Reshaping a minibinder against a DNA-binding protein

The surface this binder covers belongs to a DNA-binding protein and has two main parts: a largely nonpolar helical face near the N-terminus, edged with charged side chains, and a neighbouring patch of aromatic and aliphatic residues with accessible backbone. The 80-residue minibinder meets the helical face with all three of its helices and extends the third across the patch.

Target sequence: MEQTQQAVSNEQLFAKLCAVEALLKEQQLSEHSRELWGNQQIADYFKVSTEHARRWIVVDPRFPAPVDTLSRTGGNSKNLYVSGEVVQFALKYRKKKASL

Starting binder sequence: SMMAILPVLRRIIENQPPPEALRNIIRYLRRRLRRAQARLAALEAAAGEMDEVERLAEMSTTRRHIRILRQIIRFFEELQ

Predicted complex (target, then binder):
């Protein structure tokens, strides 16, 4: 009967590396999500109030354009955005990673 | 991008004995985490000094990276 050692193995390290790859690929899928977001979802994503998102974020000329939808009340208060485009907008402000 | 972490980790695993590789992986990831946390703190302090939309967008991205790094660190800490 073999006694299992508690030392870490290459197999365990590669299994964790596979888990890391899966996690990162899942994050990339959210960057291309076609889910539609309104102002509440945008506000939640940026951790601001819906008023702040409406007045400052969605009106920024660099922010992605809303999808072509019919507004029942007029104006842009009911605009919908592709969530992947919103995520990508935020990602372009990611600083270059530090040299390690 | 965060995807760039994969080749670094793979190289460590391939070129070092497993106990040393694990220690160096955790050290590398903790260094990345500390840098991201420092960046977030700098962004919080920069209110009024930079474009507000740009600041909020970078803060959102930096928070996402911190969360992901913490998950990755936990994956390897489970082996300690």
């Amino acid at each position: 009967m073999e006694q299992t050692q508690q030392a870490v193995s290459n197999e365990q390290l590669f299994a964790k590396l596979c888990a890391v790859e899966a996690l990162l690929k899942e994050q990339q899928l959210s960057e291309h999500s076609r889910e539609l977001w309104g102002n509440q979802q945008i506000a939640d994503y940026f951790k601001v109030s819906t008023e702040h998102a409406r007045r400052w974020i969605v009106v920024d000329p660099r922010f992605p354009a809303p999808v072509d939808t019919l507004s029942r009340t007029g104006g842009n208060s009911k605009n919908l955005y592709v969530s992947g485009e919103v995520v990508q907008f935020a990602l372009k402000y990611r600083k270059k990673k530090a040299s390690l | 991008s965060m995807m760039a972490i994969l080749p670094v980790l793979r190289r460590i695993i391939e070129n070092q004995p497993p106990p040393e590789a694990l220690r160096n992986i955790i050290r590398y990831l903790r260094r990345r985490l500390r840098r991201a946390q420092a960046r977030l703190a700098a962004l919080e302090a920069a209110a009024g000094e930079m474009d507000e939309v740009e600041r909020l967008a970078e803060m959102s991205t930096t928070r996402r990276h911190i969360r992901i790094l913490r998950q990755i660190i936990r994956f390897f800490e489970e082996l300690q």

All structures and binding changes here are computed predictions, not laboratory observations. Each variant is made from and compared with the reference, the best design up to that point, beginning with the starting binder. Replacements are always in the binder.

1. Do Ala57Val and Thr61Arg undermine what the starting binder already does well? No, they are predicted to build on it. In helix 3, Val57 sits against target Ala90 and Tyr93 as alanine does, with more nonpolar bulk. Thr61 hydrogen-bonds to the backbone of target Ala90, while the longer arginine also bonds to that of Leu91 and Tyr93, despite the like charge of target Arg94 nearby. Binder Glu52 gains a hydrogen bond to target His52 and contact with Trp56. The credit cannot be divided, and both replacements enter the reference.

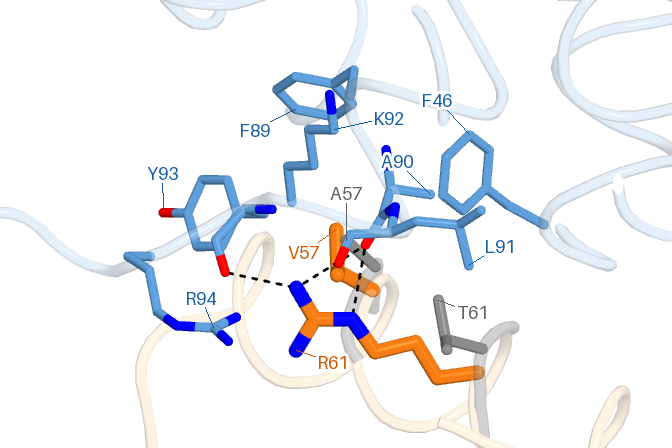
Ala57Val and Thr61Arg near target Ala90, Leu91, Tyr93 and Arg94, with old side chains gray, new ones orange and target residues blue. The close-ups each come from a single predicted structure, whose polar contacts are dashed; the text follows the consensus of the predictions, so the two can differ.

2. Gain, loss or no change from Arg10Asp? A large predicted loss. Arg10, in helix 1, leans on target Leu17, and with aspartate there the binder cannot be placed reliably. Arginine's long hydrocarbon stem probably suits the leucine, whereas aspartate brings a negative charge close to that nonpolar surface. Arg10 stays.

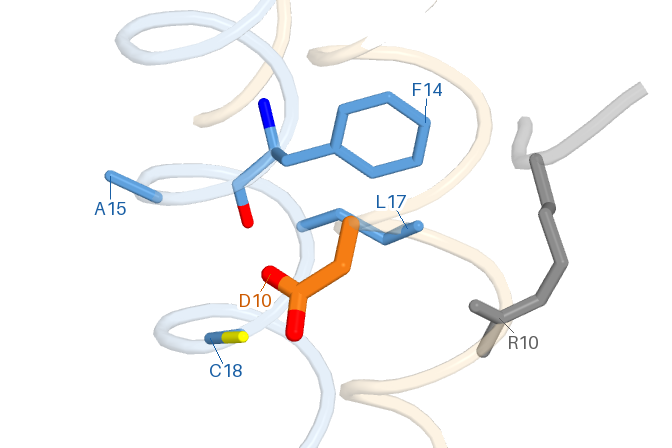
Arg10Asp overlaid on the reference pose, near target Phe14, Leu17 and Cys18.

3. Will Leu56Phe let the binder engage the target more strongly? No, less strongly, by the prediction. Leu56, early in helix 3, nestles against target Val48 and Ile57. Phenylalanine keeps Val48 but trades Ile57 for target His52, which loses its hydrogen bond with binder Glu52. The ring seems to disturb a neighbouring interaction that leucine leaves room for, and leucine is retained.

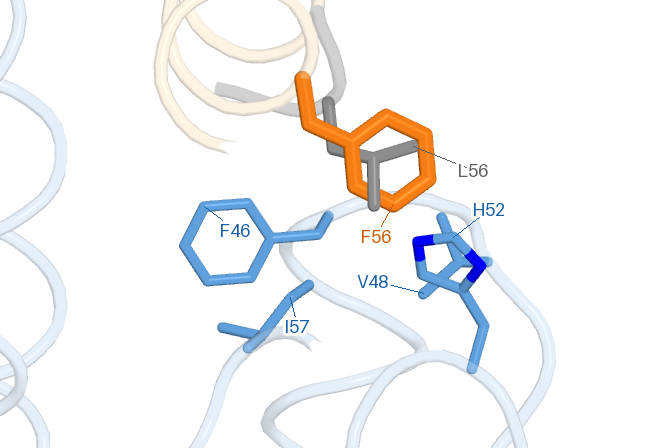
Leu56Phe among target Phe46, Val48, His52 and Ile57.

4. Would Val57Ile count as an affinity-maturing change? No, it erodes predicted affinity. Isoleucine keeps valine's contacts with target Ala90 and Tyr93 and adds Phe89. Along helix 3, however, binder Glu52 and Val53 part from target Trp56, and binder Ser60 from target Phe46. The extra carbon may wedge the helix away from the patch. Val57 remains.

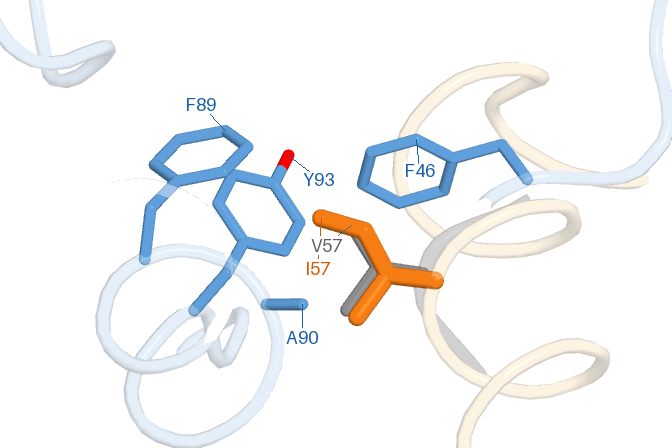
Val57Ile beside target Phe46, Phe89, Ala90 and Tyr93.

5. Would Leu79Gln make the binder better? Probably not; its modelled binding looks worse. At the end of helix 3, Leu79 lies among target Val8, Gln12, Leu13 and Lys16, while glutamine finds no lasting partner. A polar amide presumably prefers water to the hydrocarbon surfaces that leucine covers, and the reference keeps leucine.

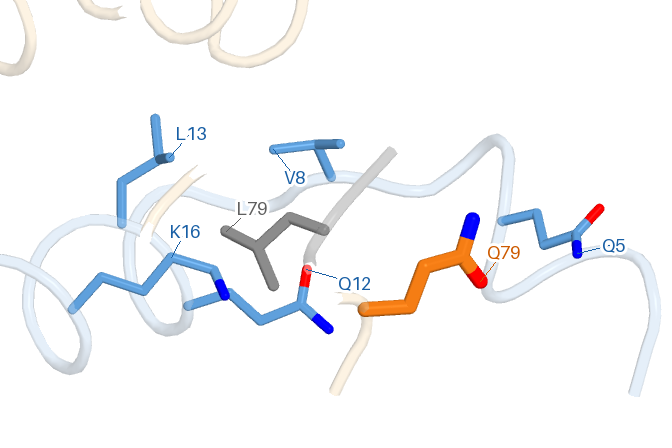
Leu79Gln with target Val8, Gln12, Leu13 and Lys16.

6. Would the Ile72Met variant bind better or worse than the reference? Far worse, according to the prediction. Ile72, in helix 3, rests on target Val20. Methionine also reaches target Leu17 and Glu21, but the binder shifts, separating its Ile13 from target Leu17 and its Pro18 from target Val8. The compact, branched isoleucine appears to seat the helices better than a long, flexible chain does, and it is kept.

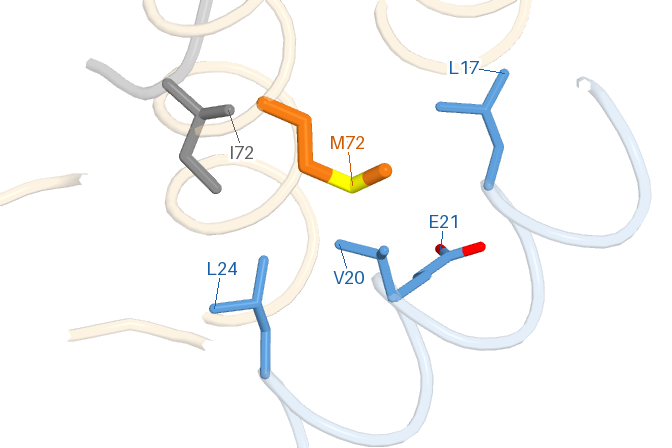
Ile72Met near target Leu17, Val20 and Glu21, with the reference overlaid on the variant's pose.

7. Does Glu52Asp undermine what the reference already does well? Yes, it is expected to weaken binding. Glu52, at the start of helix 3, hydrogen-bonds to target His52 and lies against Trp56. Aspartate holds neither, and binder Leu56 also loses target Ile57. Since the charge is unchanged, the shorter reach is the likely cause. Glutamate stays.

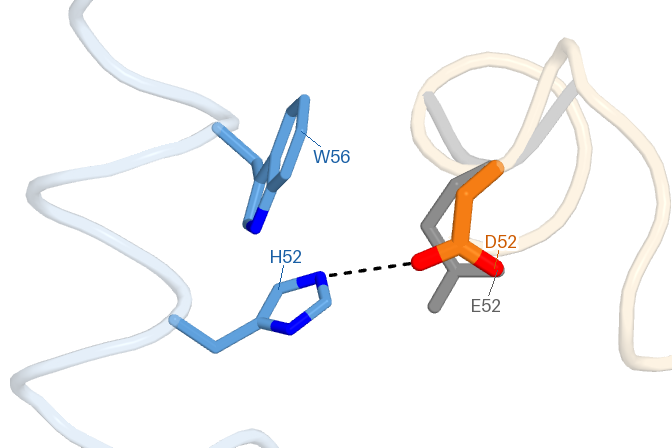
Glu52Asp beside target His52 and Trp56.

8. Does Ala21Leu bring a gain, a loss or no change? A large computed loss. Ala21, in helix 2, only grazes target Leu13, and the leucine variant yields no trustworthy arrangement of the complex. There may be too little room for a larger side chain, though the contacts do not settle this. Alanine is retained.

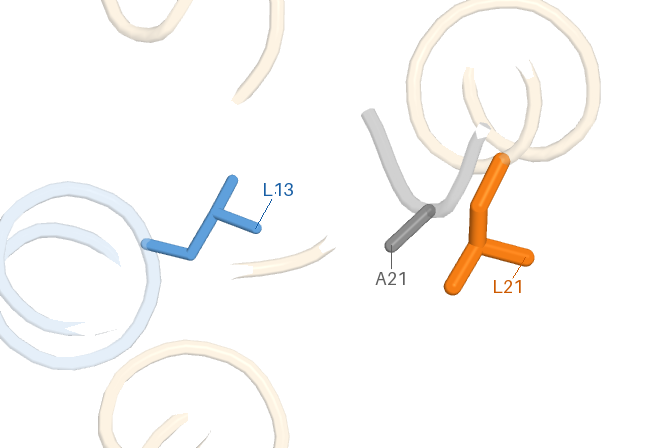
Ala21Leu overlaid on the reference pose, next to target Leu13.

9. Will Ile13Phe give the binder a stronger hold on the target? No, a much weaker one is predicted. Ile13, in helix 1, fits against target Leu13, Phe14 and Leu17, whereas with phenylalanine the binder's position becomes uncertain. Both side chains are nonpolar, which suggests that the size and shape of the rigid ring are at fault. Ile13 remains.

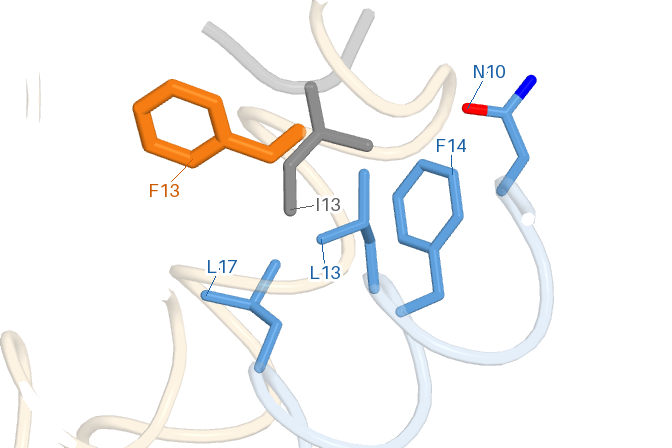
Ile13Phe overlaid on the reference pose, among target Leu13, Phe14 and Leu17.

10. Would Ile68Leu be considered an affinity-maturing change? Yes, it matures predicted affinity. Midway along helix 3, Ile68 touches target Gln27. Leucine keeps that contact and adds target Leu23, although binder Arg61 no longer nestles against target Leu91. Moving the branch farther from the backbone probably improves the fit without adding volume, and leucine also generally favors helices. Leu68 joins the reference.

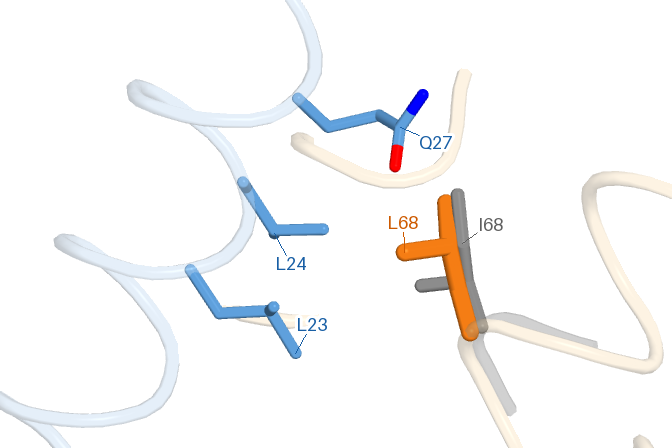
Ile68Leu beside target Leu23, Leu24 and Gln27.

11. Would Glu52Lys improve the binder? Probably not; it looks far worse in the prediction. Lysine abandons glutamate's contacts with target His52 and Trp56 and settles on nothing else. Further along helix 3, binder Val53 leaves target Trp56, and binder Arg61 loses its hydrogen bond to the backbone of target Ala90. Taken with the aspartate result, this suggests that the site needs both glutamate's length and its acidic tip. Glu52 is kept.

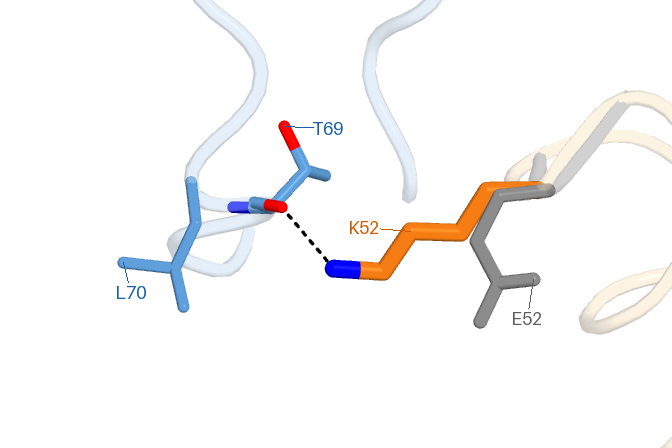
Glu52Lys near target Thr69 and Leu70, with the reference overlaid on the variant's pose.

12. Would a variant with Val53Trp and Arg63Trp bind better or worse than the reference? Much worse, as modelled. In helix 3, Val53 touches target Trp56 and Tyr93, while tryptophan spreads over target Ile57, Phe63, Phe89 and Tyr93. Binder position 63 meets target Lys47 with either side chain. Binder Glu52 loses target His52 and Trp56, perhaps displaced by its bulky new neighbour, but the two replacements' effects cannot be separated. Neither is adopted.

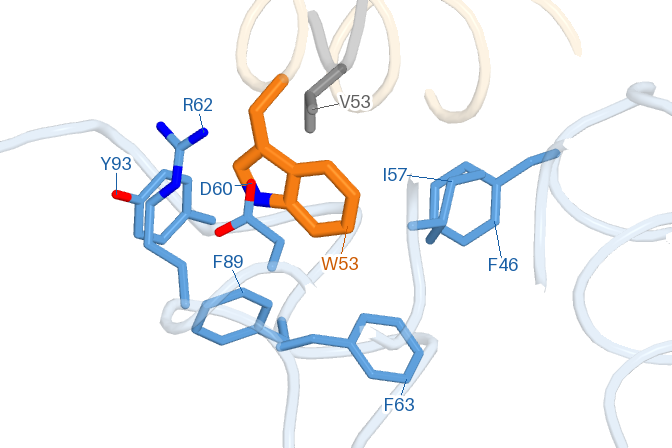
Val53Trp among target Ile57, Phe63, Phe89 and Tyr93.

13. Do Arg64Glu and Leu68Val undercut the reference's hold on the target? Yes, predicted binding falls. Arg64, in helix 3, forms a salt bridge with target Glu31 and touches Leu91, whereas glutamate lies by target Glu35. Val68 keeps target Leu23 but lacks leucine's contact with Gln27. The binder also moves, taking its Glu52 away from target His52 and Trp56. Charge repulsion, valine's shorter reach or both may be responsible, and the reference stands.

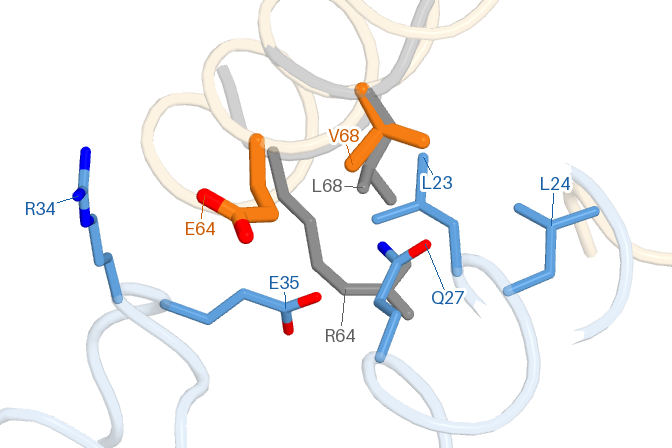
Arg64Glu and Leu68Val near target Leu23, Gln27 and Glu35, with the reference overlaid on the variant's pose.

14. Gain, loss or no change from Leu9Lys with Leu56Val? A heavy predicted loss. Leu9, in helix 1, covers target Leu17, and Leu56, in helix 3, covers target Val48 and Ile57. The variant has no dependable placement from which to read new contacts. Lysine may put charge on one nonpolar site while valine underfills the other, but this pairing cannot show which matters. Both leucines stay.

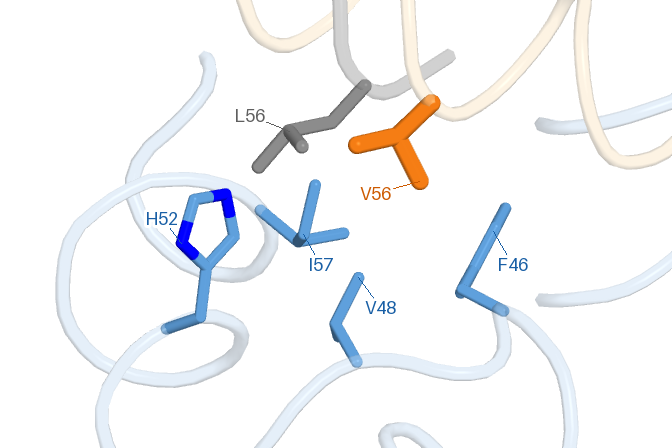
Leu56Val with target Phe46, Val48, His52 and Ile57.

15. Will Pro18Val and Leu22Ile let the binder engage the target more strongly? No, about as strongly, by the prediction. In helix 2, Val18 keeps proline's contacts with target Val8 and Asn10 and exchanges Ser9 for Leu13. Ile22 meets target Val8 and Leu13 just as leucine does. Similar nonpolar side chains seem to cover this end of the site equally well, at least as a pair. The reference is unchanged.

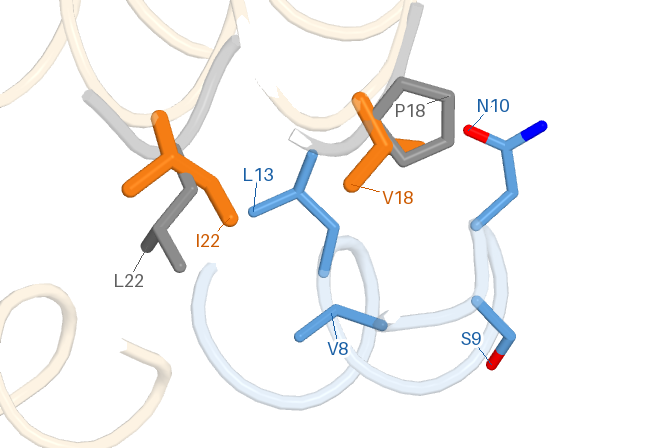
Pro18Val and Leu22Ile beside target Val8, Ser9, Asn10 and Leu13.

16. Would Leu9Arg mature the binder's affinity? No, it sharply erodes computed affinity. Leucine lies against target Leu17, and with arginine no convincing complex emerges. This time position 9 changes alone, so that is enough for a large loss. The likely reason, also consistent with the lysine variant, is the cost of burying a charge on a nonpolar face. Leu9 remains.

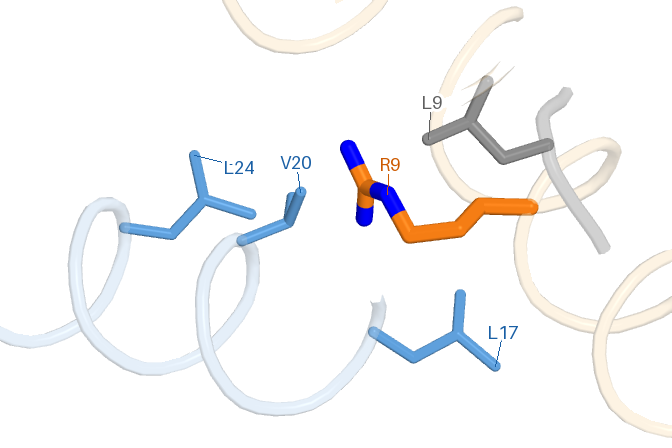
Leu9Arg near target Leu17, Val20 and Leu24.

17. Would Arg67Tyr make the binder better? Probably not; predicted binding looks worse. Arg67, in helix 3, merely brushes target Gln27, and tyrosine makes no consistent contact. Nearby, though, binder Arg64 loses its salt bridge to target Glu31, and binder Gln71 leaves target Leu23. The harm therefore seems indirect, passing through neighbours a helical turn away. Arg67 is retained.

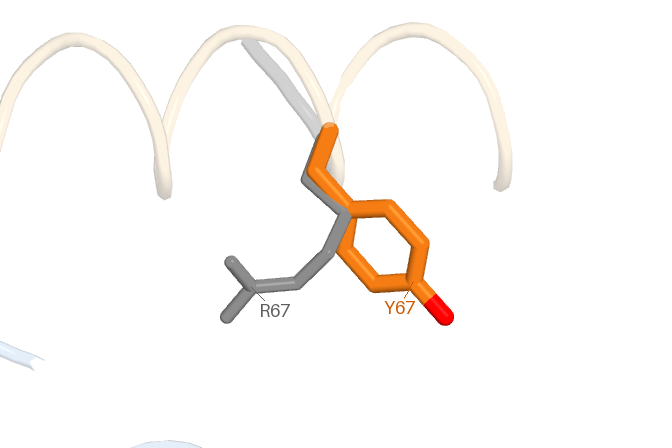
Arg67Tyr, with the reference overlaid on the variant's pose and no target residue near enough to draw.

18. Would the Phe75Glu variant bind better or worse than the reference? Better, the prediction says. Late in helix 3, Phe75 covers target Ala19, Val20 and Leu23, and its backbone hydrogen-bonds to target Lys16. Glutamate keeps that bond and the Val20 contact and adds a salt bridge to Lys16. The charge pairing apparently outweighs the lost nonpolar contact, including that between binder Leu68 and target Leu23. Glu75 enters the reference.

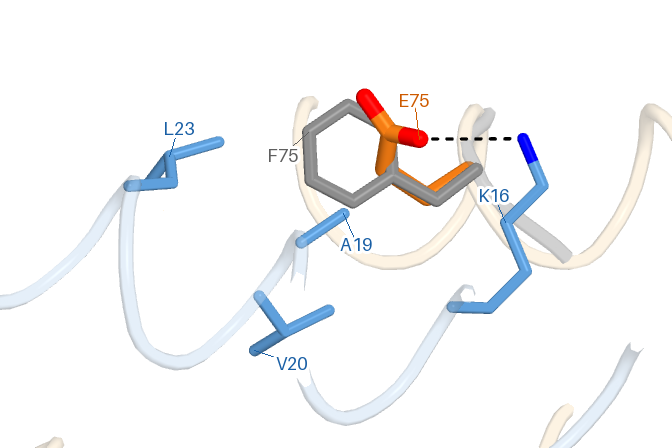
Phe75Glu beside target Lys16, Ala19, Val20 and Leu23.

19. Does Arg64Phe undermine what the reference already does well? Yes, and the predicted damage is severe. Arg64 extends from helix 3 to pair with target Glu31 and touch Leu91, while phenylalanine meets only target Gln27. Binder Leu68 also loses target Leu24, and binder Glu75 loses target Val20. As the earlier glutamate variant also suggests, this position probably needs a long, positive side chain. Arg64 stays.

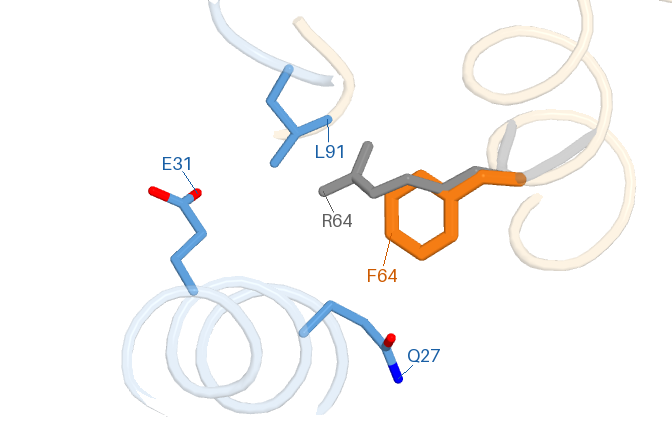
Arg64Phe among target Gln27, Glu31 and Leu91.

The best design overall is variant 18, which carries Ala57Val, Thr61Arg, Ile68Leu and Phe75Glu. It is predicted to bind far better than the starting binder, and its interface is modelled with confidence.

Final binder sequence: SMMAILPVLRRIIENQPPPEALRNIIRYLRRRLRRAQARLAALEAAAGEMDEVERLVEMSRTRRHIRLLRQIIREFEELQ

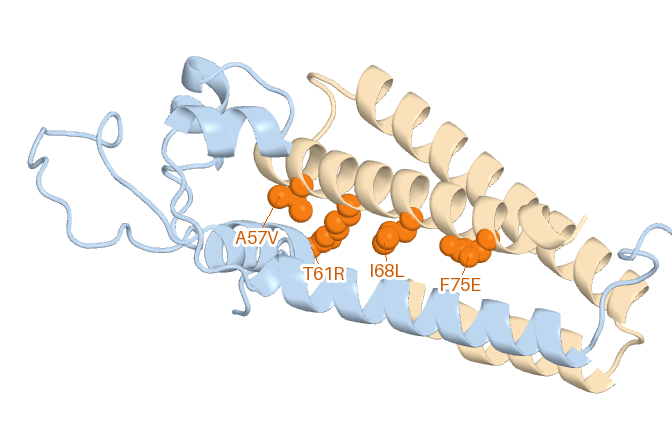
The whole final complex, with the target pale blue, the binder pale orange and the side chains that differ from the start as orange spheres.

What does this target want from a binder? Along the target face formed by Val8, Leu13, Leu17 and Val20, the predictions favor closely fitted aliphatic side chains: binder Leu9, Ile13, Ile72 and Leu79, supported by the long stem of Arg10 and a small Ala21. Leucine is preferred at binder position 68, while positions 18 and 22 tolerate a conservative pair of replacements.

On the neighbouring patch, the predictions favor binder Leu56 and the combination of Val57 with an Arg61 that reaches the target's backbone. They also favor polar side chains matched in reach and chemistry: binder Glu52 for target His52, binder Arg64 for target Glu31, and binder Glu75 for target Lys16.

They argue against positive charge at binder position 9, aspartate at 10, a polar amide at 79, and shortening Glu52 or reversing its charge. Extra bulk also calls for caution. Every variant that introduces an aromatic ring is predicted to bind less well, and a larger side chain that touches more of the target, such as isoleucine at 57 or methionine at 72, can cost the binder its contacts elsewhere.